Q: How does a small protein grip a site where exposed aromatic and aliphatic side chains lie among charges and open loop backbone? The target is diaminobutyrate-2-oxoglutarate aminotransferase from Gammaproteobacteria, and the binder is a 71-residue minibinder.

Target sequence: MRLTRVTNIFNQLFTVSENTLLVSGASEPFYKASTKNSKAKIHSRENYLSSALHEIAHWAIAGEKRRQLDDFGYWYEEEGRTLEQQLQFEQVEIKPQAIEWLLSLACNQPFYFSADNLSQEMEASEHFKQAVYRQAVDFLKYGLPYRAENLFKELKKLFRDGHTLSIKELEIQNA

Starting binder: MFRHLRSPEEVREFARRHAGRARELLAEVPPGSPEARLLEEAIADYEAGDDAAFVLGLESYTQFLQLREQR

Here is the predicted structure of the unmutated complex.
């Protein structure tokens, strides 16, 4: 129900203006860049609203050059991540997870910090959680990136009667 | 999101779809830039037939852009 409503408002906002569709039902999430004959597609996993919001957040911050390429997440070999790779992952995830957090609150969806896009098996570091929190506060004070801000406003209209989010609501999940 | 390299066919298909786009992107960046070097290395791997190395190299390029976008 909520996923359908979020999908409809996303597509209403961005199908024409950004040549992009949100499509649920994938076995794994991915972004498929536009071609001459097809719109770009954000594919979220199965019926999970959290998957859709996560992928939207990454899309909303991605620049024009990155949006020209398909994105299946981070590719790696079987031995998993080194500490250096984990720190780099956390660094690139700060803004997307801050956006995901605000979009989640706007549509009453629980938000959980993530060590990667597909799994929540690893706990995120306290340093990372605090960085995401500070970034989310900055976005509330100064505005989200354009595409995220437009969706955020529409989600608040749809689920919160247009009422703003307070910094307090971020702190409820801080423990 | 982390994705294991699963099948040679999936990797080959991705590489074929994006080698041309990588060359277009290379033409849009300053010669000698960090972006150019990352794209040149990935394209060289593709031309040598190493599709997996191309995919990882293109990922390095997108990670570089992500870090720049957040600064």
């Amino acid at each position: 129900m909520r996923l359908t409503r979020v999908t409809n408002i996303f597509n209403q906002l961005f199908t024409v203006s950004e040549n992009t569709l949100l499509v649920s039902g994938a076995s794994e999430p991915f972004y498929k860049a536009s071609t001459k004959n097809s719109k770009a597609k954000i594919h979220s996993r199965e019926n999970y609203l959290s998957s859709a919001l996560h992928e939207i957040a990454h899309w909303a911050i991605a620049g024009e050059k990155r949006r020209q390429l398909d994105d299946f997440g981070y590719w790696y070999e079987e031995e998993g991540r080194t500490l250096e790779q984990q720190l780099q992952f956390e660094q690139v995830e700060i803004k997307p997870q801050a956006i995901e957090w605000l979009l989640s609150l706007a549509c009453n969806q629980p938000f959980y910090f993530s060590a990667d896009n597909l799994s929540q098996e690893m706990e995120a570091s306290e340093h990372f959680k605090q960085a995401v929190y500070r970034q989310a506060v900055d976005f509330l004070k100064y505005g989200l990136p354009y595409r995220a801000e437009n969706l955020f406003k529409e989600l608040k209209k749809l689920f919160r009667d247009g009422h703003t989010l307070s910094i307090k609501e971020l702190e409820i999940q801080n423990a | 999101m982390f994705r294991h390299l699963r099948s040679p066919e999936e990797v080959r298909e991705f590489a074929r779809r994006h080698a041309g786009r990588a060359r277009e992107l290379l033409a849009e960046v300053p010669p000698g830039s960090p972006e150019a070097r990352l794209l040149e290395e990935a394209i060289a791997d593709y031309e040598a037939g190493d599709d997996a190395a191309f995919v990882l190299g293109l990922e390095s390029y997108t990670q570089f852009l992500q870090l720049r976008e957040q600064r």

A: It has to cover the greasy patches while giving nearby polar groups partners to replace their water. At the start, the binder's first helix lies along target L69, D70 and F72, while its third runs from target W75 past R66 to V92 and K95. All structures and outcomes here are computed, with each predicted complex judged at its interface, and none is measured.

Q: What does Q66->M do, in the binder's third helix?

A: Predicted binding is stronger, making this the best design so far. Methionine lies against target R66 and V92, as glutamine did. Its flexible, nonpolar chain probably suits the valine and the arginine's hydrocarbon stem better than an amide does. Binder V29, E69 and Q70 also gain contacts, with target K65, A62 and Q91 respectively.

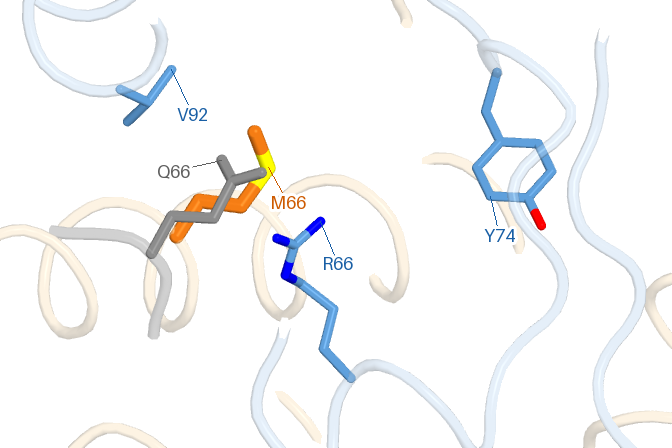
Q66->M beside target R66, Y74 and V92, with the old side chain in gray, the new in orange and target residues in blue. These views use one predicted model apiece and draw its polar contacts as dashes; the text counts only contacts that most of the models share.

Q: Keeping M66, what about E69->D, a turn further along?

A: It underperforms in silico and is dropped. Glutamate touches target I61 and A62, hydrogen-bonds to the G63 backbone and forms a salt bridge with R66. With aspartate, the complex cannot be modelled reliably. The charge is the same, so the loss of one methylene of reach is the likely cause.

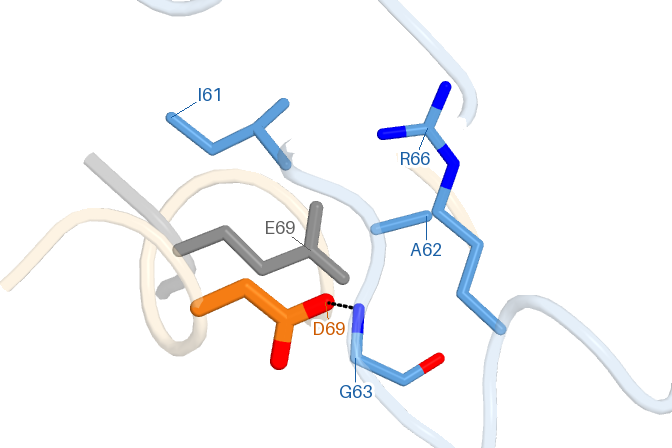
E69->D with target I61, A62, G63 and R66.

Q: And F14->Y, in the first helix?

A: This replacement is predicted to be advantageous and is carried forward. Phenylalanine rests against target D70, F72 and Y74, whereas tyrosine meets F72 and W75. The ring may sit better beside the tryptophan, and its hydroxyl may suit a partly polar surface.

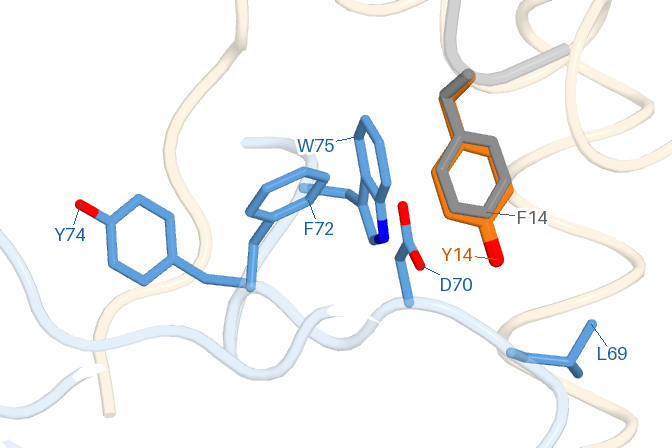
F14->Y with target L69, D70, F72, Y74 and W75.

Q: How does Q70->F fare, at the end of the third helix?

A: Predicted binding is weaker than for the best design so far, so Q70 stays. Glutamine touches target V92 and K95, and its side chain hydrogen-bonds to the K95 backbone. Phenylalanine keeps only a main-chain bond to K95 and leans on Q91 and I94 instead. The rigid ring may be too bulky for this spot.

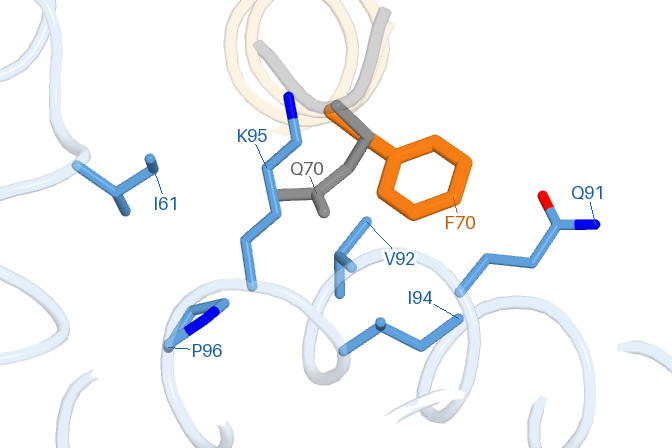
Q70->F with target I61, Q91, V92, I94, K95 and P96.

Q: What happens with L58->Q, earlier in that helix?

A: It is predicted to be severely damaging and is discarded. Leucine only grazes target L69, yet the glutamine variant has no dependable placement on the target. So light a contact cannot explain this. L58 may help hold the binder's helices together, a job a polar amide would do poorly.

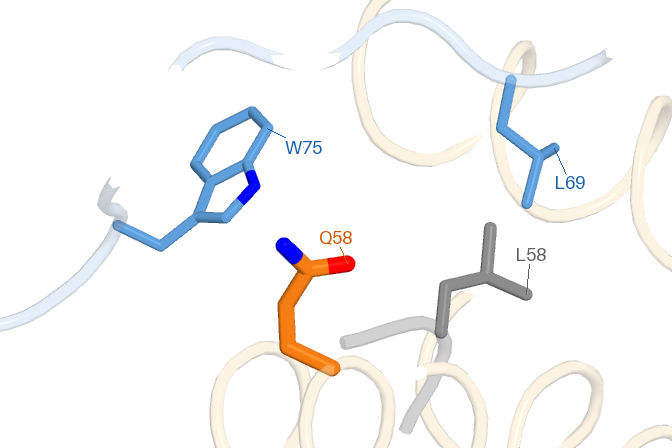
L58->Q laid onto the earlier design's pose, with target L69 and W75.

Q: What about reversing a charge in the first helix, with E10->R?

A: Predicted binding is essentially unchanged, and E10 stays. Glutamate just brushes target W75, and arginine finds no lasting partner, so charge here seems to matter little.

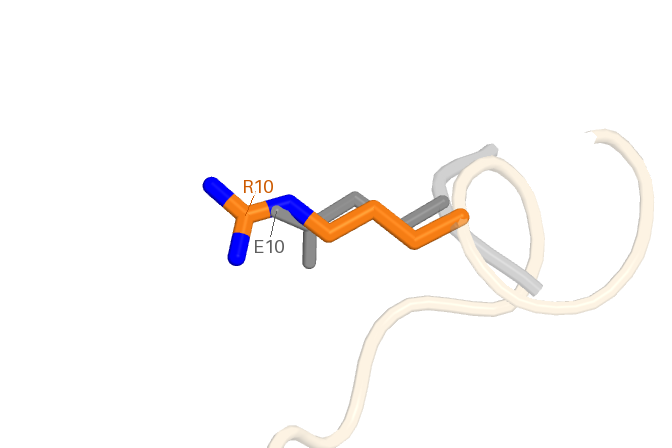
E10->R, with no target residue close enough to be drawn.

Q: Back in the third helix, what does M66->W do?

A: Predicted binding is reduced, so methionine remains. Tryptophan keeps the contacts with target R66 and V92, adding H58 and a hydrogen bond to the V92 backbone. However, binder L67 loses target Q91, and binder Q70 loses its side-chain hold on K95. The large ring seems to gain its contacts at its neighbours' expense.

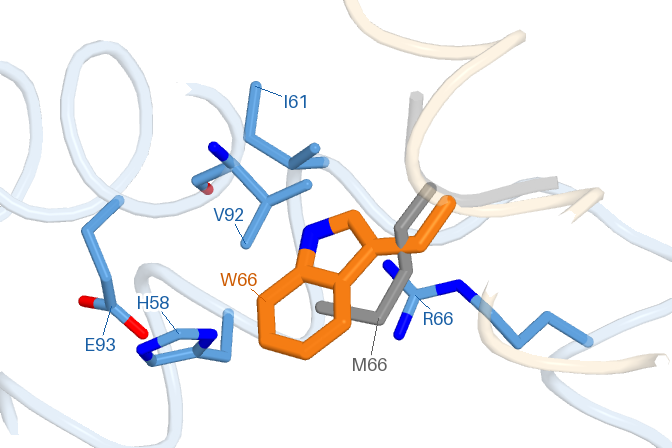
M66->W with target H58, I61, R66, V92 and E93.

Q: And Q70->A, near the binder's C-terminus?

A: It outperforms the best design so far in silico and takes its place. Alanine gives up glutamine's hydrogen bonds to target K95 and nestles against Q91 and V92. The gain comes even though binder L67 loses target Q91 and binder R68 nears the like-charged target K65. Given the phenylalanine result, a small, helix-favoring residue probably fits best, and the K95 bonds look dispensable.

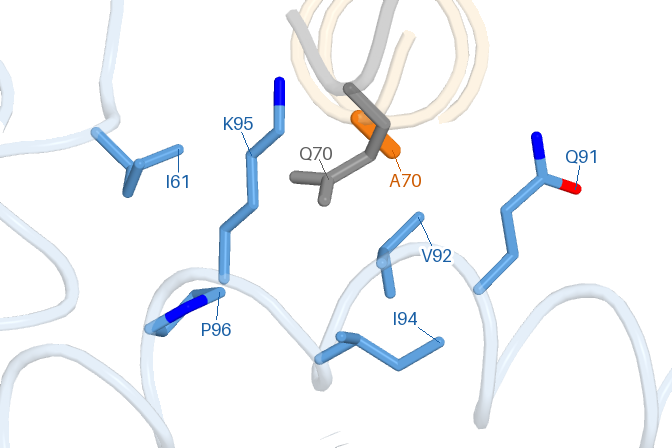
Q70->A with target I61, Q91, V92, I94, K95 and P96.

Q: With A70 in place, what comes of L5->P in the opening loop?

A: It is predicted to be tolerated, with no clear gain, and is not adopted. Leucine lies against target W75, while proline makes no consistent contact. That leucine apparently contributes little.

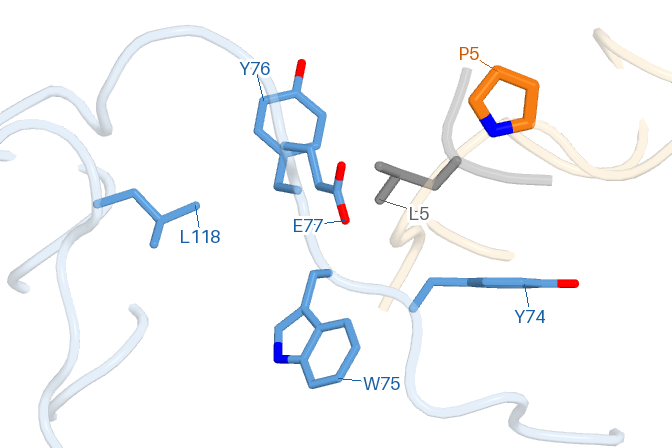
L5->P with target Y74, W75, Y76, E77 and L118.

Q: What about L5->P/D45->H/Y61->F, spanning the loop and the second and third helices?

A: Predicted binding is improved, and all three are carried forward. P5 only skims target W75, position 45 stays off the target as either residue, and F61 covers target L69 as tyrosine did. Binder L25 and E28 gain a contact and a hydrogen bond, respectively, with target Q68. Near target K65, binder E35 loses a salt bridge, but binder R68's like-charge approach also disappears. Proline alone made no difference, which points to the other replacements or the combination. Shedding a hydroxyl beside a leucine is plausible chemistry, but nothing isolates it.

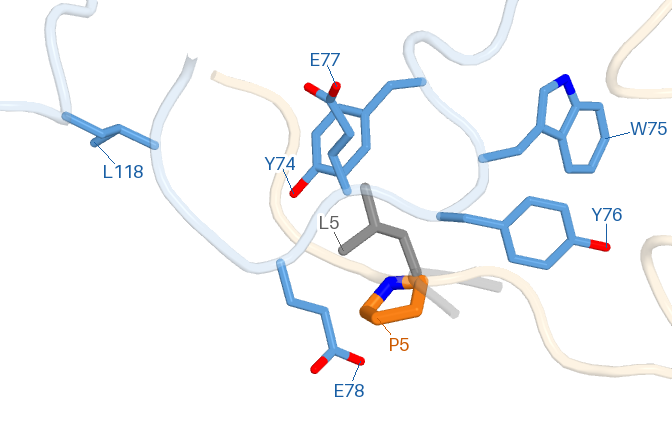
L5->P, one of this design's replacements, with target Y74, W75, Y76, E77, E78 and L118.

Q: How does R3->H/E28->K/E59->D do, in the loop and the first and third helices?

A: This design underperforms in silico and is set aside. The binder settles differently, with position 3 moving from the edge of target Y74 toward L118 and S119. Binder K28 loses glutamate's hydrogen bond to target Q68 and approaches the like-charged K32. D59 keeps target W75, adding Y74 and hydrogen bonds to the W75 and Y76 backbone. Binder R17 trades its salt bridge with target D70 for one with target E28, while binder R6 and Y14 leave F72. The new contacts apparently fail to repay the old, though no single replacement can be blamed.

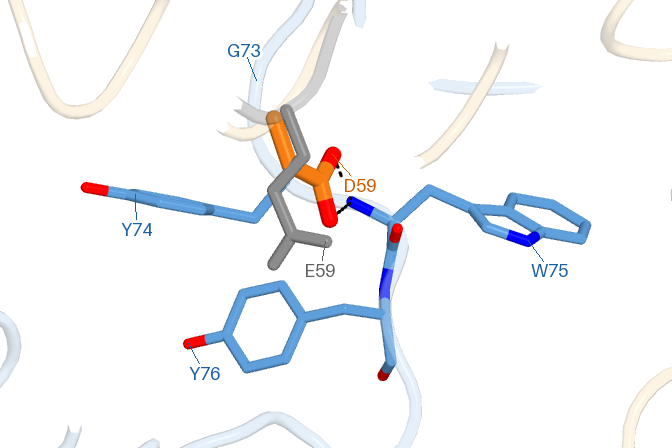
E59->D with target G73, Y74, W75 and Y76, the old binder laid onto the new pose.

Q: And M1->H/L65->E/A70->R, at the N-terminus and in the third helix?

A: Predicted binding is much weaker, and none is kept. The binder again changes position, with H1 meeting target H54 where methionine grazed Y74. L65 lay against target K65 and R66, but glutamate hardly reaches R66, despite its complementary charge. R70 gives up alanine's contact with V92 and only brushes K95. Binder E28, F61 and L67 also lose target Q68, L69 and Q88, respectively. Lost nonpolar contact is a likely cause, but the replacements cannot be separated.

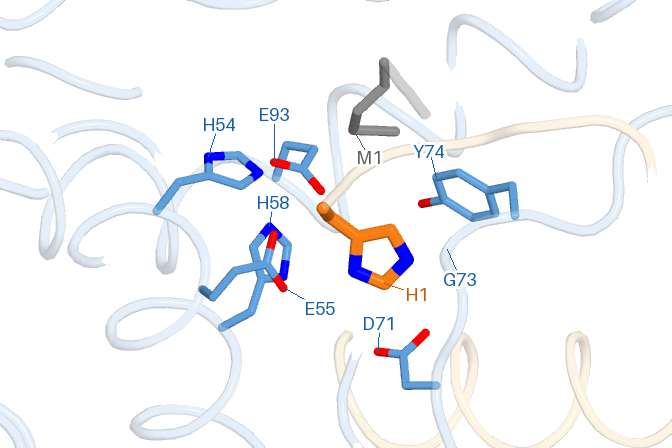
M1->H with target H54, E55, H58, D71, G73, Y74 and E93, the old binder laid onto the new pose.

Q: What does F2->R do in the opening loop?

A: Predicted binding stays about level, so F2 is retained. Phenylalanine sits loosely by target F72, G73 and Y74. Arginine makes only glancing contact with target E28, without a salt bridge.

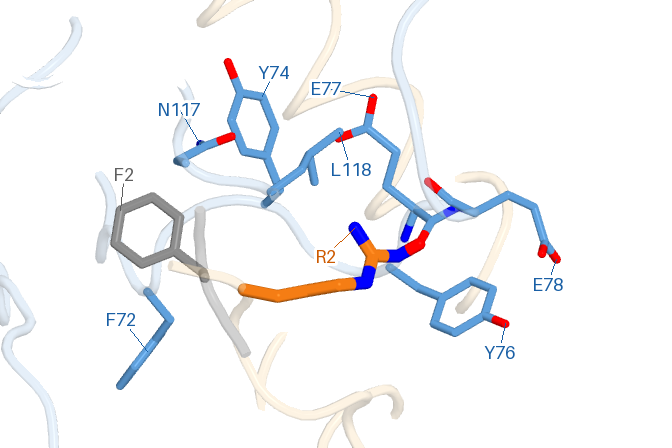
F2->R with target F72, Y74, Y76, E77, E78, N117 and L118.

Q: And removing that side chain, with F2->G?

A: This is predicted to be tolerated, without displacing the best design so far. Glycine merely skims target E28, which suggests the ring's light contacts are worth little.

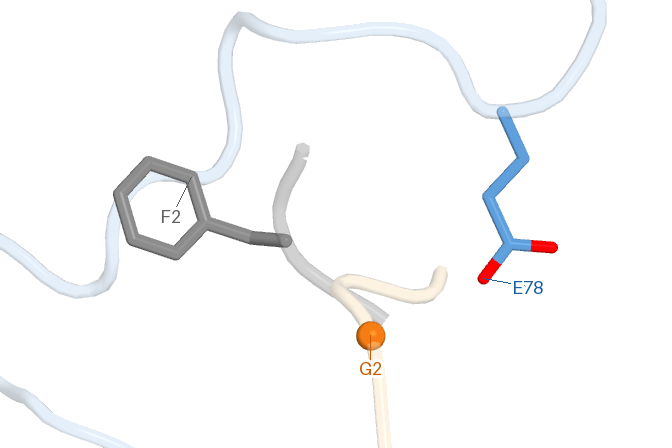
F2->G with target E78, the old binder laid onto the new pose.

Q: What about a flexible nonpolar chain there, F2->M?

A: Predicted binding is again about the same, and F2 stays. Methionine lightly touches target G73 and L118. With such different residues faring alike, this end of the binder is probably loosely held.

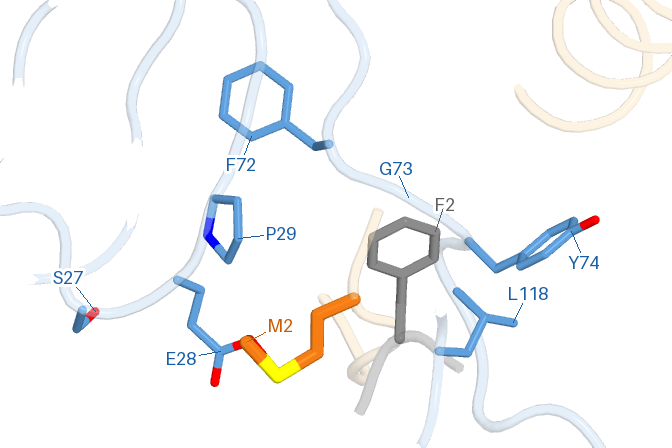
F2->M with target S27, E28, P29, F72, G73, Y74 and L118.

Q: How does V11->I fare, in the first helix?

A: It performs about equally in silico, and valine is kept. Valine touches target W75, while isoleucine has no persistent partner. Binder R6 also loses target F72 and W75, and binder E59 loses W75. The contacts do not explain why these losses cost so little.

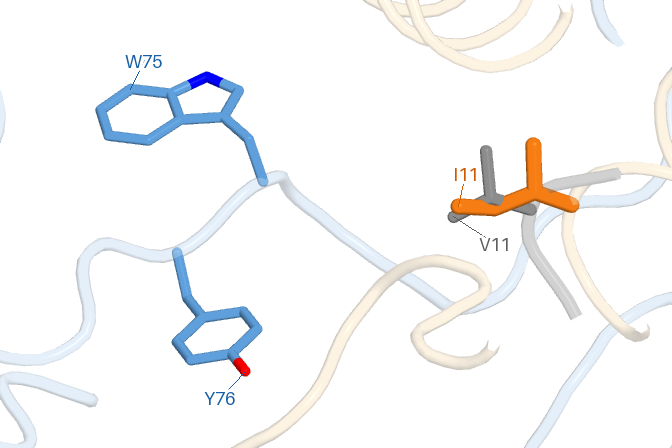
V11->I with target W75 and Y76.

Q: What of F2->N/L56->V/E69->I, in the loop and third helix?

A: Predicted binding is sharply reduced, and the design is discarded. No trustworthy complex emerges, so the new contacts are unknown. Beforehand, F2 lay loosely by target F72 to Y74, L56 touched Y76, and E69 bonded to G63, R66 and K95. Isoleucine cannot form a salt bridge, and position 69 was already sensitive to aspartate. That makes it the leading suspect, although the other replacements, especially L56->V, may contribute.

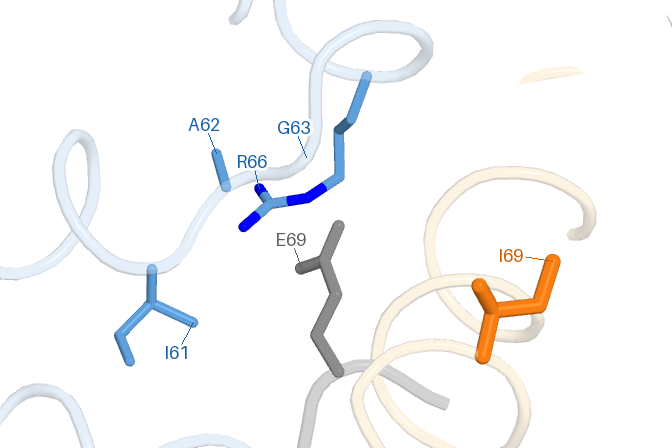
E69->I laid onto the earlier design's pose, with target I61, A62, G63 and R66.

Q: Which design is best overall?

A: The one carrying L5->P/F14->Y/D45->H/Y61->F/Q66->M/Q70->A. Its predicted binding is far stronger than the starting binder's, and its interface is modelled with confidence.

Final binder: MFRHPRSPEEVREYARRHAGRARELLAEVPPGSPEARLLEEAIAHYEAGDDAAFVLGLESFTQFLMLREAR

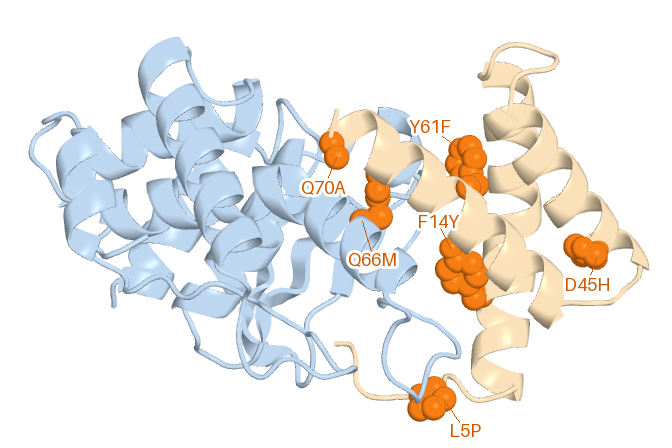
The whole final complex, with the target in pale blue, the binder in pale orange and side chains that differ from the start as orange spheres.

Q: So what does this target want from a binder?

A: In the third helix, the predictions favor a flexible nonpolar residue at binder position 66, against target R66 and V92, and a small one at 70. They favor a full-length glutamate at 69, reaching target R66 and the G63 backbone, and leucine at 58, perhaps for the fold. In the first helix they favor tyrosine at 14, which in the final model touches target F72 and W75 and hydrogen-bonds to the D70 backbone.

Other contacts in that model have less direct support. Binder R17 and H18 engage target D70, binder L25 and F61 cover target L69, and binder L65 lies along target K65 and R66. Binder positions 2, 5 and 10 look permissive.

The predictions argue against large rings at 66 or 70, a shorter acid at 69 and a polar amide at 58. They also caution against valuing a replacement for its added hydrogen bonds, since a compact fit can do better without them.